Nanobody changes against a bacterial HicB-like antitoxin

A tyrosine stands out at this site, on a strand next to a serine and a histidine, with acidic helical surface nearby. The target is a bacterial protein containing a HicB-like antitoxin domain, and the binder is a nanobody. Every structure and outcome here reflects a model's prediction of the interface, and nothing is measured in a lab.

Target sequence: MKQRRDIKHFRDLDVYGLAFNLLQLIKGIFMRRKHFPVIVEQDDDGIFIVTCPVFKGCHSYGHTIDEAMENIKEAIGACLDEDITEFDGYTQFVGVRDVEIAV

Starting nanobody: QVQLQESGGGLVQPGGSLRLSCAASGFTSSRGAMSWVRQAPGEGREWVSSIFLDIGRTYYADSVKGRFTIARDNVKNTLYLLMDSLKSDDTAVYYCARSKGGAPGGGYQYWGQGTQVTVSS

Predicted structure:
């Protein structure tokens, strides 16, 4: 069956899923628990730099990993509230690899 | 009260240069990021560049790398965008934006009114 859906305002339109009249279980599913990839780096000054590549310009930092992760979570939330960066709703994360090259 | 005011836009020929300024006032935190975001007629907003205010680290969209430079004068509390080698695709309203205090990077909680940049032969 083809699914028709208006997603212009995802936070509003996802709740427009009026077919989801189920109880708190459906409400829990629609709490928008989504995983976002975060790239964590540390510069020469020991600052942790964090980036969420799902949104252009979504960067933050912290003096500890925990601080940086809290800051990028807040930044991601703000990006979701803005319509400047399109959120496509689905990106399959398969992993990160580092490669050694002789220079 | 928080205010951002852009200036320095104008008409320029392809290959030309402009410097945009954003005067910022009313902020109580030196943390966070300031960013340039642009919007061409009939299009969505496009992130251009950001700077982290207390550590000075800068980021650029691929479309402007090597041509644009973001800088800040902390004494004047002014953000700059130095634009070189301008192309017709750079025509847009350029906005200055700031993230909420205590949450550096990404997300735009405060916006200026914008300044028009037109690149036309």

Numbering runs sequentially along each chain, with no antibody scheme. At the start, the nanobody's CDR2 covers target His59, Ser60 and Tyr61, while its Arg31 and Arg45 form salt bridges with target Glu67 and Glu82, respectively. Each variant makes its changes to the best nanobody so far, the incumbent.

1. Arg31Thr, Pro104Ile and Tyr108Phe. In CDR1, Arg31 hydrogen bonds to target His63 and pairs with Glu67. In CDR3, Pro104 grazes target His59 and Ser60, and Tyr108 has no lasting contact. Computed binding goes down, and the nanobody cannot be placed reliably. Losing the salt bridge is a plausible cause, since threonine is short and uncharged.

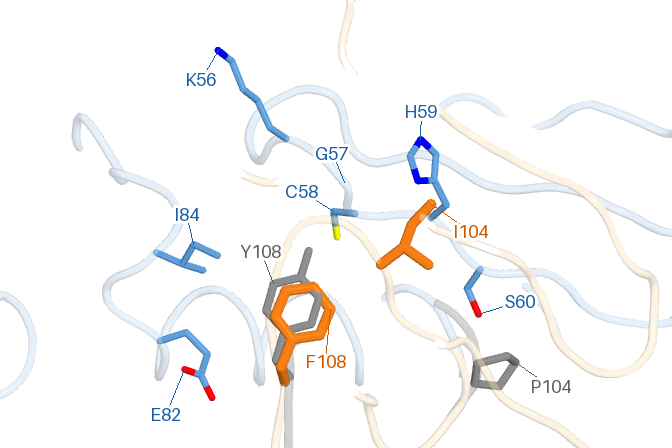
Pro104Ile and Tyr108Phe overlaid on the earlier pose, with old side chains gray, new ones orange, and target residues, including His59, Ser60 and Glu82, blue. In every panel, a dashed line is a polar contact in that particular model; the discussion ignores those that don't recur across predictions.

2. Phe52Val, Arg57Asp and Tyr108Trp. In CDR2, Phe52 lies against target His59, Ser60 and Tyr61, and Arg57 against target Ile49; Tyr108 has no regular partner. The combination is predicted to be very damaging. No convincing pose emerges. Valine may cover too little of the strand, and aspartate may be repelled by target Asp43.

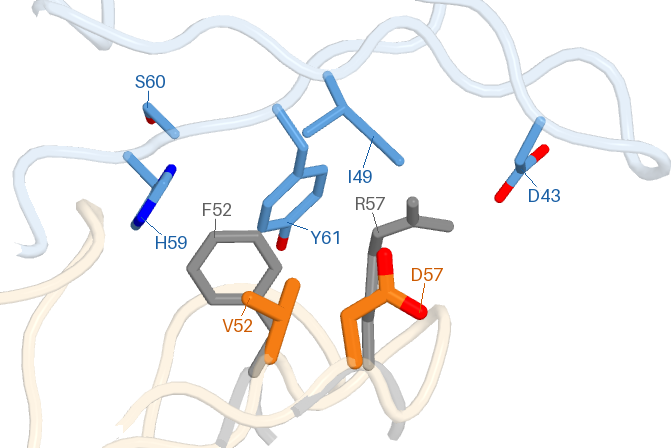
Phe52Val and Arg57Asp with target Asp43, Ile49 and His59 to Tyr61.

3. Ile55Glu, Lys100Val and Tyr108Asn. CDR2's Ile55 rests on target Tyr61, whereas neither CDR3 residue holds a contact. Predicted affinity decreases sharply, and the binding geometry becomes uncertain. The likeliest problem is a carboxylate where a hydrophobic side chain meets the tyrosine ring.

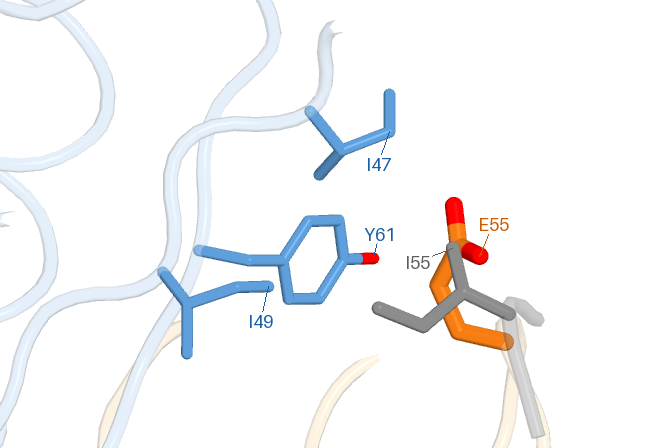
Ile55Glu with target Ile47, Ile49 and Tyr61.

4. Tyr59Thr, Gly102Phe and Tyr108Gln. The nanobody's Tyr59 leans on target His59, Gly102 brushes target Asn71, and Tyr108 is unengaged. This set is computed to be unfavorable. With no dependable pose, one can only suspect lost aromatic packing or a phenylalanine crowding CDR3.

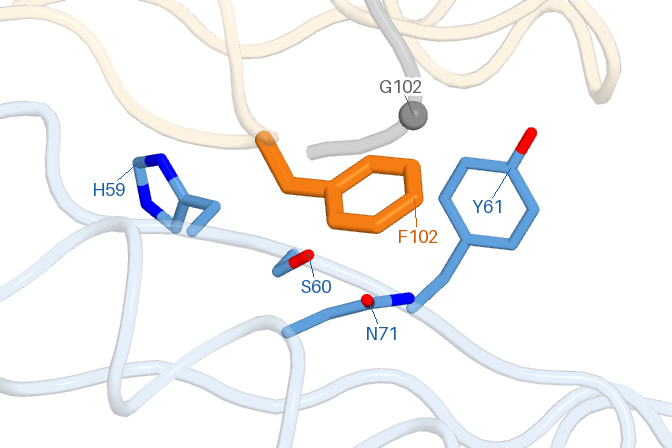
Gly102Phe overlaid on the earlier pose, with target His59 to Tyr61 and Asn71.

5. Arg31Thr, Asp54Pro and Pro104Ser. Arg31 engages target His63 and Glu67, CDR2's Asp54 touches and hydrogen bonds to target Tyr61, and Pro104 skims target His59 and Ser60. The changes are expected to reduce affinity. The complex is poorly defined, perhaps because two polar anchors go at once: threonine cannot form a salt bridge, and proline's ring cannot hydrogen bond.

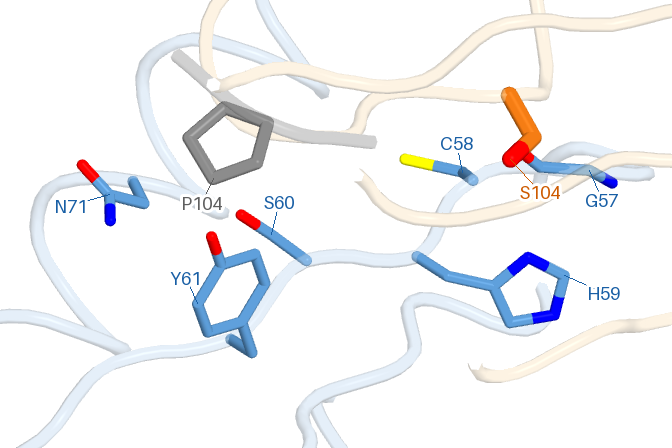
Pro104Ser overlaid on the earlier pose, with target Gly57 to Tyr61 and Asn71.

6. Asp54Pro, Tyr59Ser and Pro104Val. All three original residues meet the same target strand: Asp54 at Tyr61, Tyr59 at His59, and Pro104 lightly at His59 and Ser60. Computed binding goes down, with no trustworthy placement. Removing both a hydrogen bond and an aromatic ring probably loosens CDR2's hold.

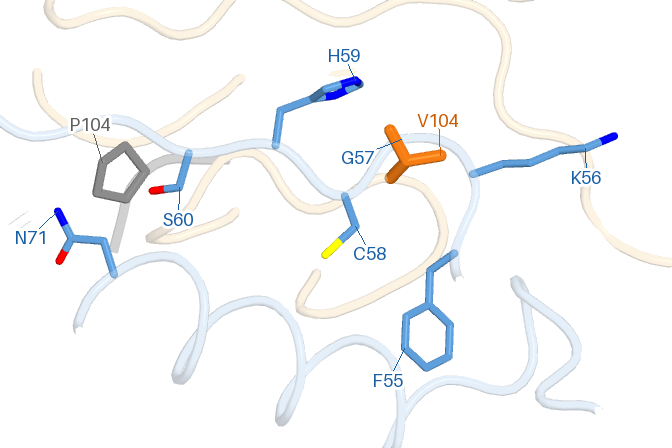
Pro104Val overlaid on the earlier pose, with target Phe55 to Ser60 and Asn71.

7. Phe52Leu, Arg57Tyr and Pro104Ser. Phe52 covers target His59 to Tyr61, Arg57 touches target Ile49, and Pro104 only just reaches target His59 and Ser60. Predicted affinity increases, and this variant becomes the incumbent. Leu52 keeps the strand contacts, while Tyr57 lies against target Ile49 and Asp43 and hydrogen bonds to the latter. Ser104 grazes target Ala75, and the nanobody's Ala103 leaves target Glu74. Tyrosine seems well suited here, offering a ring to the isoleucine and a hydroxyl to the aspartate, though its effect is not isolated.

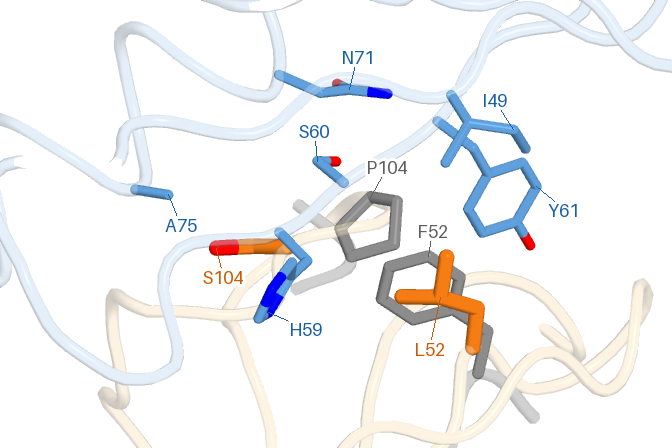
Pro104Ser and Phe52Leu with target Ile49, His59 to Tyr61, Asn71 and Ala75.

8. Ser30Asp, Arg31Thr and Leu52Phe. Ser30 has no stable partner, Arg31 holds target His63 and Glu67, and Leu52 covers target His59 to Tyr61. The result is computed to be unfavorable. Neither Asp30 nor Thr31 engages the target, while Phe52 meets the same residues as leucine. The nanobody shifts, losing the hydrogen bond from its Gly32 backbone to target Tyr61. Its Gly102 and Ser104 gain hydrogen bonds to target Ser60 and Gly57, and Ala103 meets target Ala75, but these apparently fail to offset the CDR1 losses.

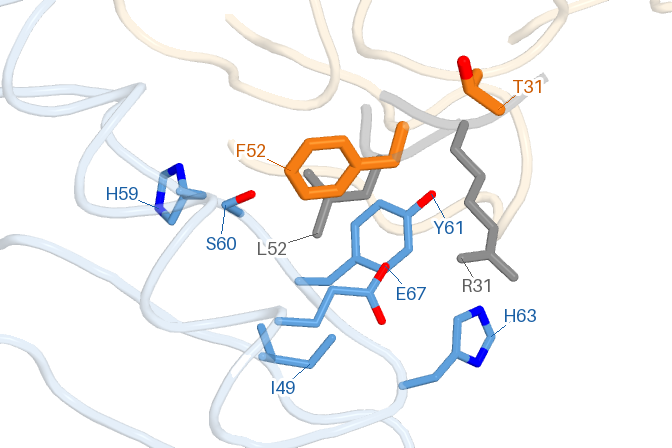
Leu52Phe and Arg31Thr with target His59 to Tyr61, His63 and Glu67.

9. Leu52Ile, Tyr57Phe and Ser104Ala. Leu52 sits on target His59 to Tyr61, Tyr57 on target Asp43 and Ile49, and Ser104 lightly on target Ala75. Computed binding goes down steeply, leaving no credible pose. The changes look conservative, but they delete two hydroxyls, including the one bonded to target Asp43. Isoleucine also branches closer to the backbone than leucine and may fit less well.

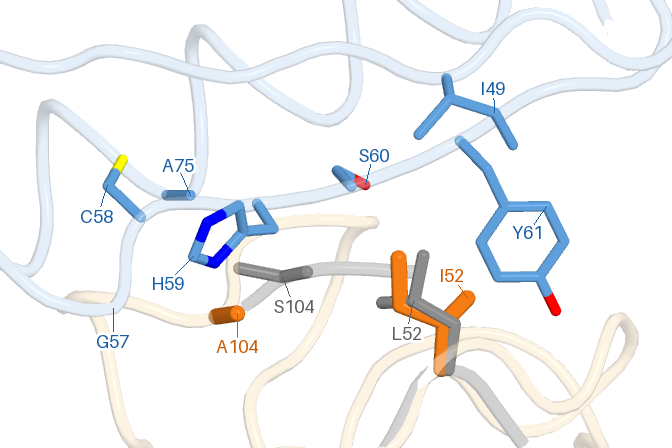
Ser104Ala and Leu52Ile overlaid on the earlier pose, with target Gly57 to Tyr61 and Ala75.

10. Arg31Lys, Gly101Tyr, Gly105Gln and Gly106Ala. Arg31 contacts target His63 and Glu67. In CDR3, Gly101 has no persistent contact, while Gly105 and Gly106 brush target Gly57 and Cys79, respectively. Together the changes are expected to enhance affinity, and all are carried forward. Lys31 gives up target His63 but keeps the salt bridge. Tyr101 lies on target Asn71 and Glu74, its backbone hydrogen bonding to Ser60. Gln105 rests against target Phe55 and Lys56 and hydrogen bonds to the latter's backbone, and Ala106 meets target Glu82. The nanobody's Leu53 backbone also bonds to target Tyr61, and Ser104 touches target Cys58. Replacing glycines plausibly adds contact surface and steadies the loop.

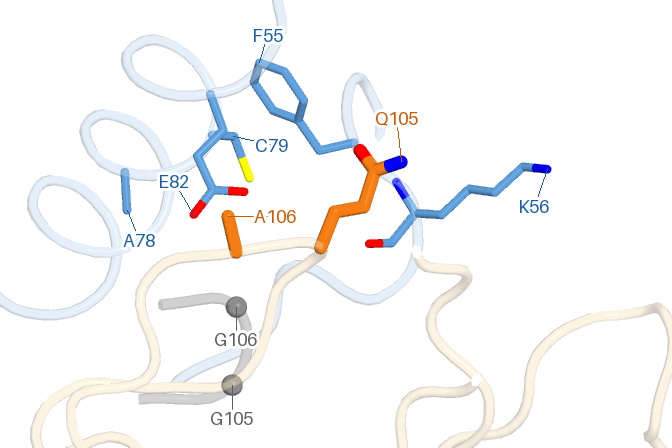
Gly105Gln and Gly106Ala, with the old binder overlaid on the new pose, beside target Phe55, Lys56, Cys79 and Glu82.

11. Ser99Ala, Lys100His and Tyr108Phe. None of these CDR3 residues touches the target consistently in the incumbent. The changes are predicted to be tolerated, with essentially no difference, so the incumbent stays. The new residues find no partners either. Elsewhere, Tyr101 reaches target Ala75 and the Gly107 backbone bonds to target Glu82, while Leu53 loses its bond to target Tyr61, possibly an even trade.

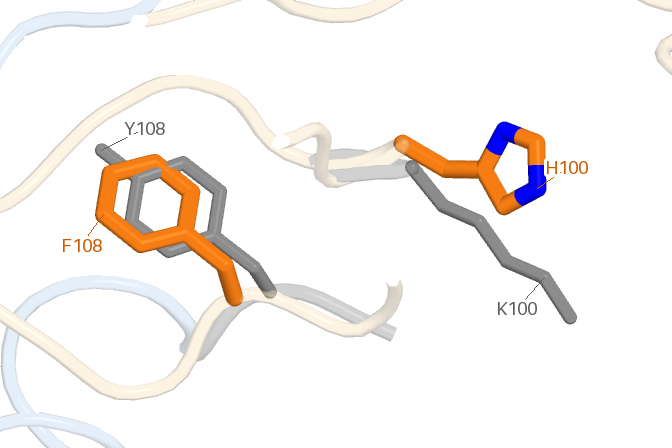
Lys100His and Tyr108Phe, with no target residue near enough to draw.

12. Gly32Ser, Leu52Tyr and Leu53Asp. The backbones of Gly32 and Leu53 hydrogen bond to target Tyr61, and Leu52 covers target His59 to Tyr61. Predicted affinity decreases greatly, and no clear arrangement is found. All three changes surround that tyrosine, so added bulk or charge may disturb the close fit.

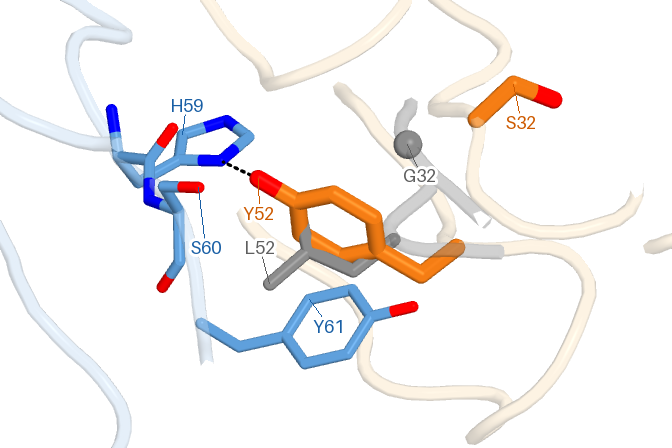
Leu52Tyr and Gly32Ser with target His59, Ser60 and Tyr61.

13. Ser99Ala, Lys100His and Gln109Glu. All three original residues, in CDR3, lack a regular target partner. This combination is predicted to be advantageous and becomes the incumbent. His100 hydrogen bonds to target Glu74, and Ala99 remains unengaged. Tyr101 and Ser104 settle against target Ala75, with Ser104 leaving target Cys58. Comparison with variant 11 points to Glu109, or to keeping Tyr108. Yet Glu109 sits near the like charge of target Glu74, so its own contact does not explain the gain.

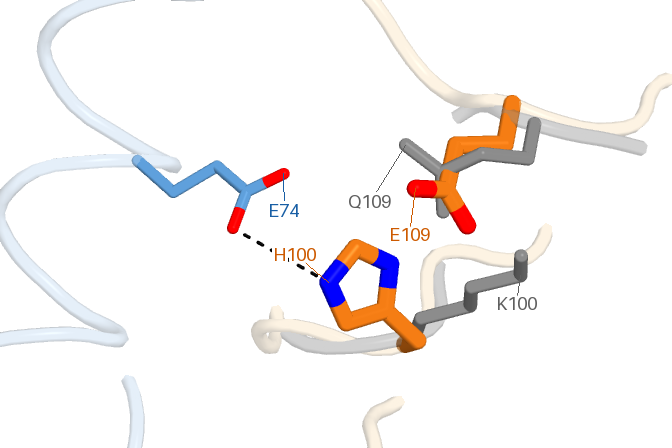
Lys100His and Gln109Glu with target Glu74.

14. Gly32Ala, Leu52Lys, Asp54Glu and Tyr57Ala. Gly32 and Asp54 hydrogen bond to target Tyr61, Leu52 lies along that strand, and Tyr57 engages target Asp43 and Ile49. The set is computed to be strongly unfavorable. The nanobody has no well-defined position, perhaps because a charge enters a packing site just as the Tyr57 ring disappears.

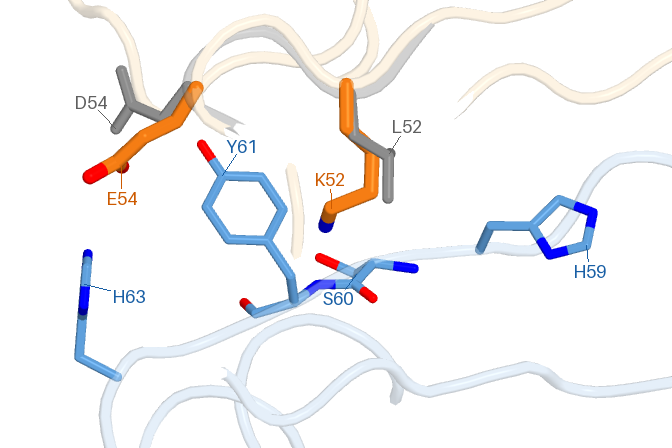
Leu52Lys and Asp54Glu overlaid on the earlier pose, with target His59 to Tyr61 and His63.

15. Leu52Gln, Leu53Ile, Tyr57Ile and Ser104Asn. Leu52 covers target His59 to Tyr61, Leu53 now only grazes that tyrosine, and Tyr57 meets target Asp43 and Ile49. Ser104 nestles against target Ala75 and hydrogen bonds to the target backbone there and at Gly57. These changes are expected to reduce affinity substantially. No reliable pose results; a polar residue at 52, the missing hydroxyl at 57 and crowding at 104 could each contribute.

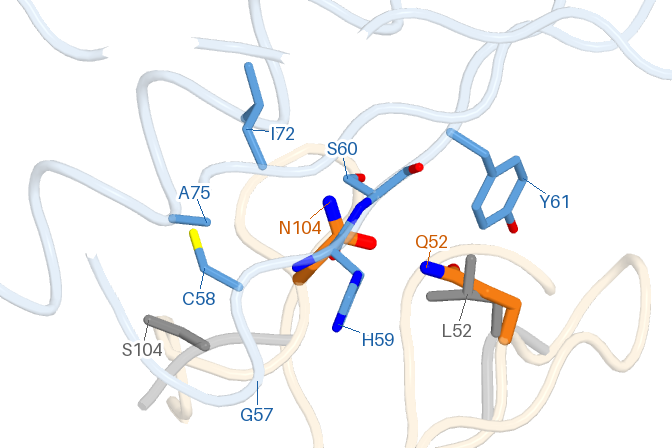
Ser104Asn and Leu52Gln overlaid on the earlier pose, with target Gly57 to Tyr61, Ile72 and Ala75.

16. Asp54Ser, Ser104Trp and Ala106Val. Asp54 bonds to target Tyr61, Ser104 bridges target Gly57 and Ala75, and Ala106 touches target Glu82. The variant is predicted to be severely damaging, and its placement is uncertain. Tryptophan is probably too large for the space between strand and helix, though the other changes may add to the loss.

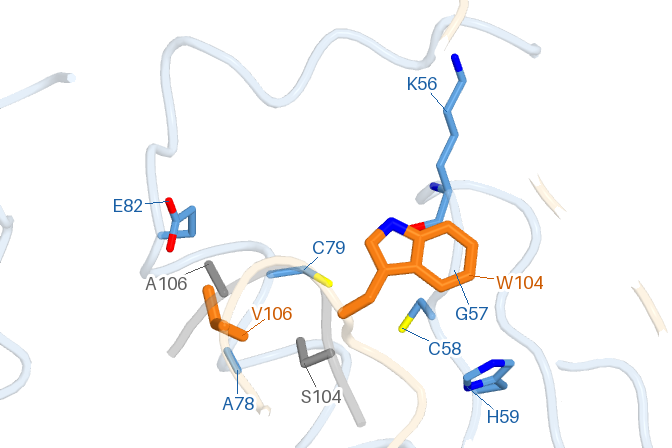
Ser104Trp and Ala106Val with target Lys56 to His59, Ala78, Cys79 and Glu82.

The best design overall is variant 13, which also carries the changes from variants 7 and 10. Its predicted binding is far better than the starting nanobody's, with moderate confidence in the modelled interface.

Final nanobody: QVQLQESGGGLVQPGGSLRLSCAASGFTSSKGAMSWVRQAPGEGREWVSSILLDIGYTYYADSVKGRFTIARDNVKNTLYLLMDSLKSDDTAVYYCARAHYGASQAGYEYWGQGTQVTVSS

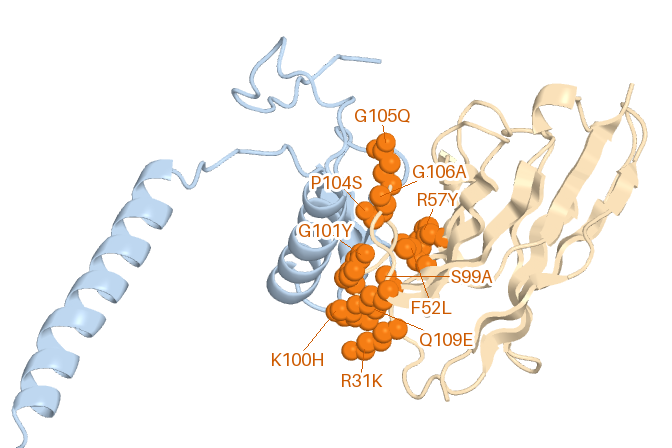
The whole final complex, with the target pale blue, the nanobody pale orange, and side chains that differ from the start as orange spheres.

The predictions favor a binder that fits closely over target His59 to Tyr61. The nanobody does this with hydrophobic Leu52 and Ile55, aromatic Tyr59, and hydrogen bonds from Asp54 and the Gly32 backbone. The surrounding target acids suit positive or hydrogen-bonding partners: Tyr57 for target Asp43, lysine or arginine at 31 for target Glu67, His100 for target Glu74, and Arg45 for target Glu82. In CDR3, the predictions favor an aromatic Tyr101 against the helix, a small, polar Ser104 between helix and strand, Gln105 bonding to the target loop backbone, and a small Ala106.

Because the changes come in groups, what to avoid is an inference. Every variant with a beta-branched, polar or charged residue at nanobody position 52, tyrosine included, is computed to bind far worse. The predictions also argue against removing the positive charge at 31, replacing Asp54 or Tyr57, putting an acid at 53 or 55, and adding bulk at 104.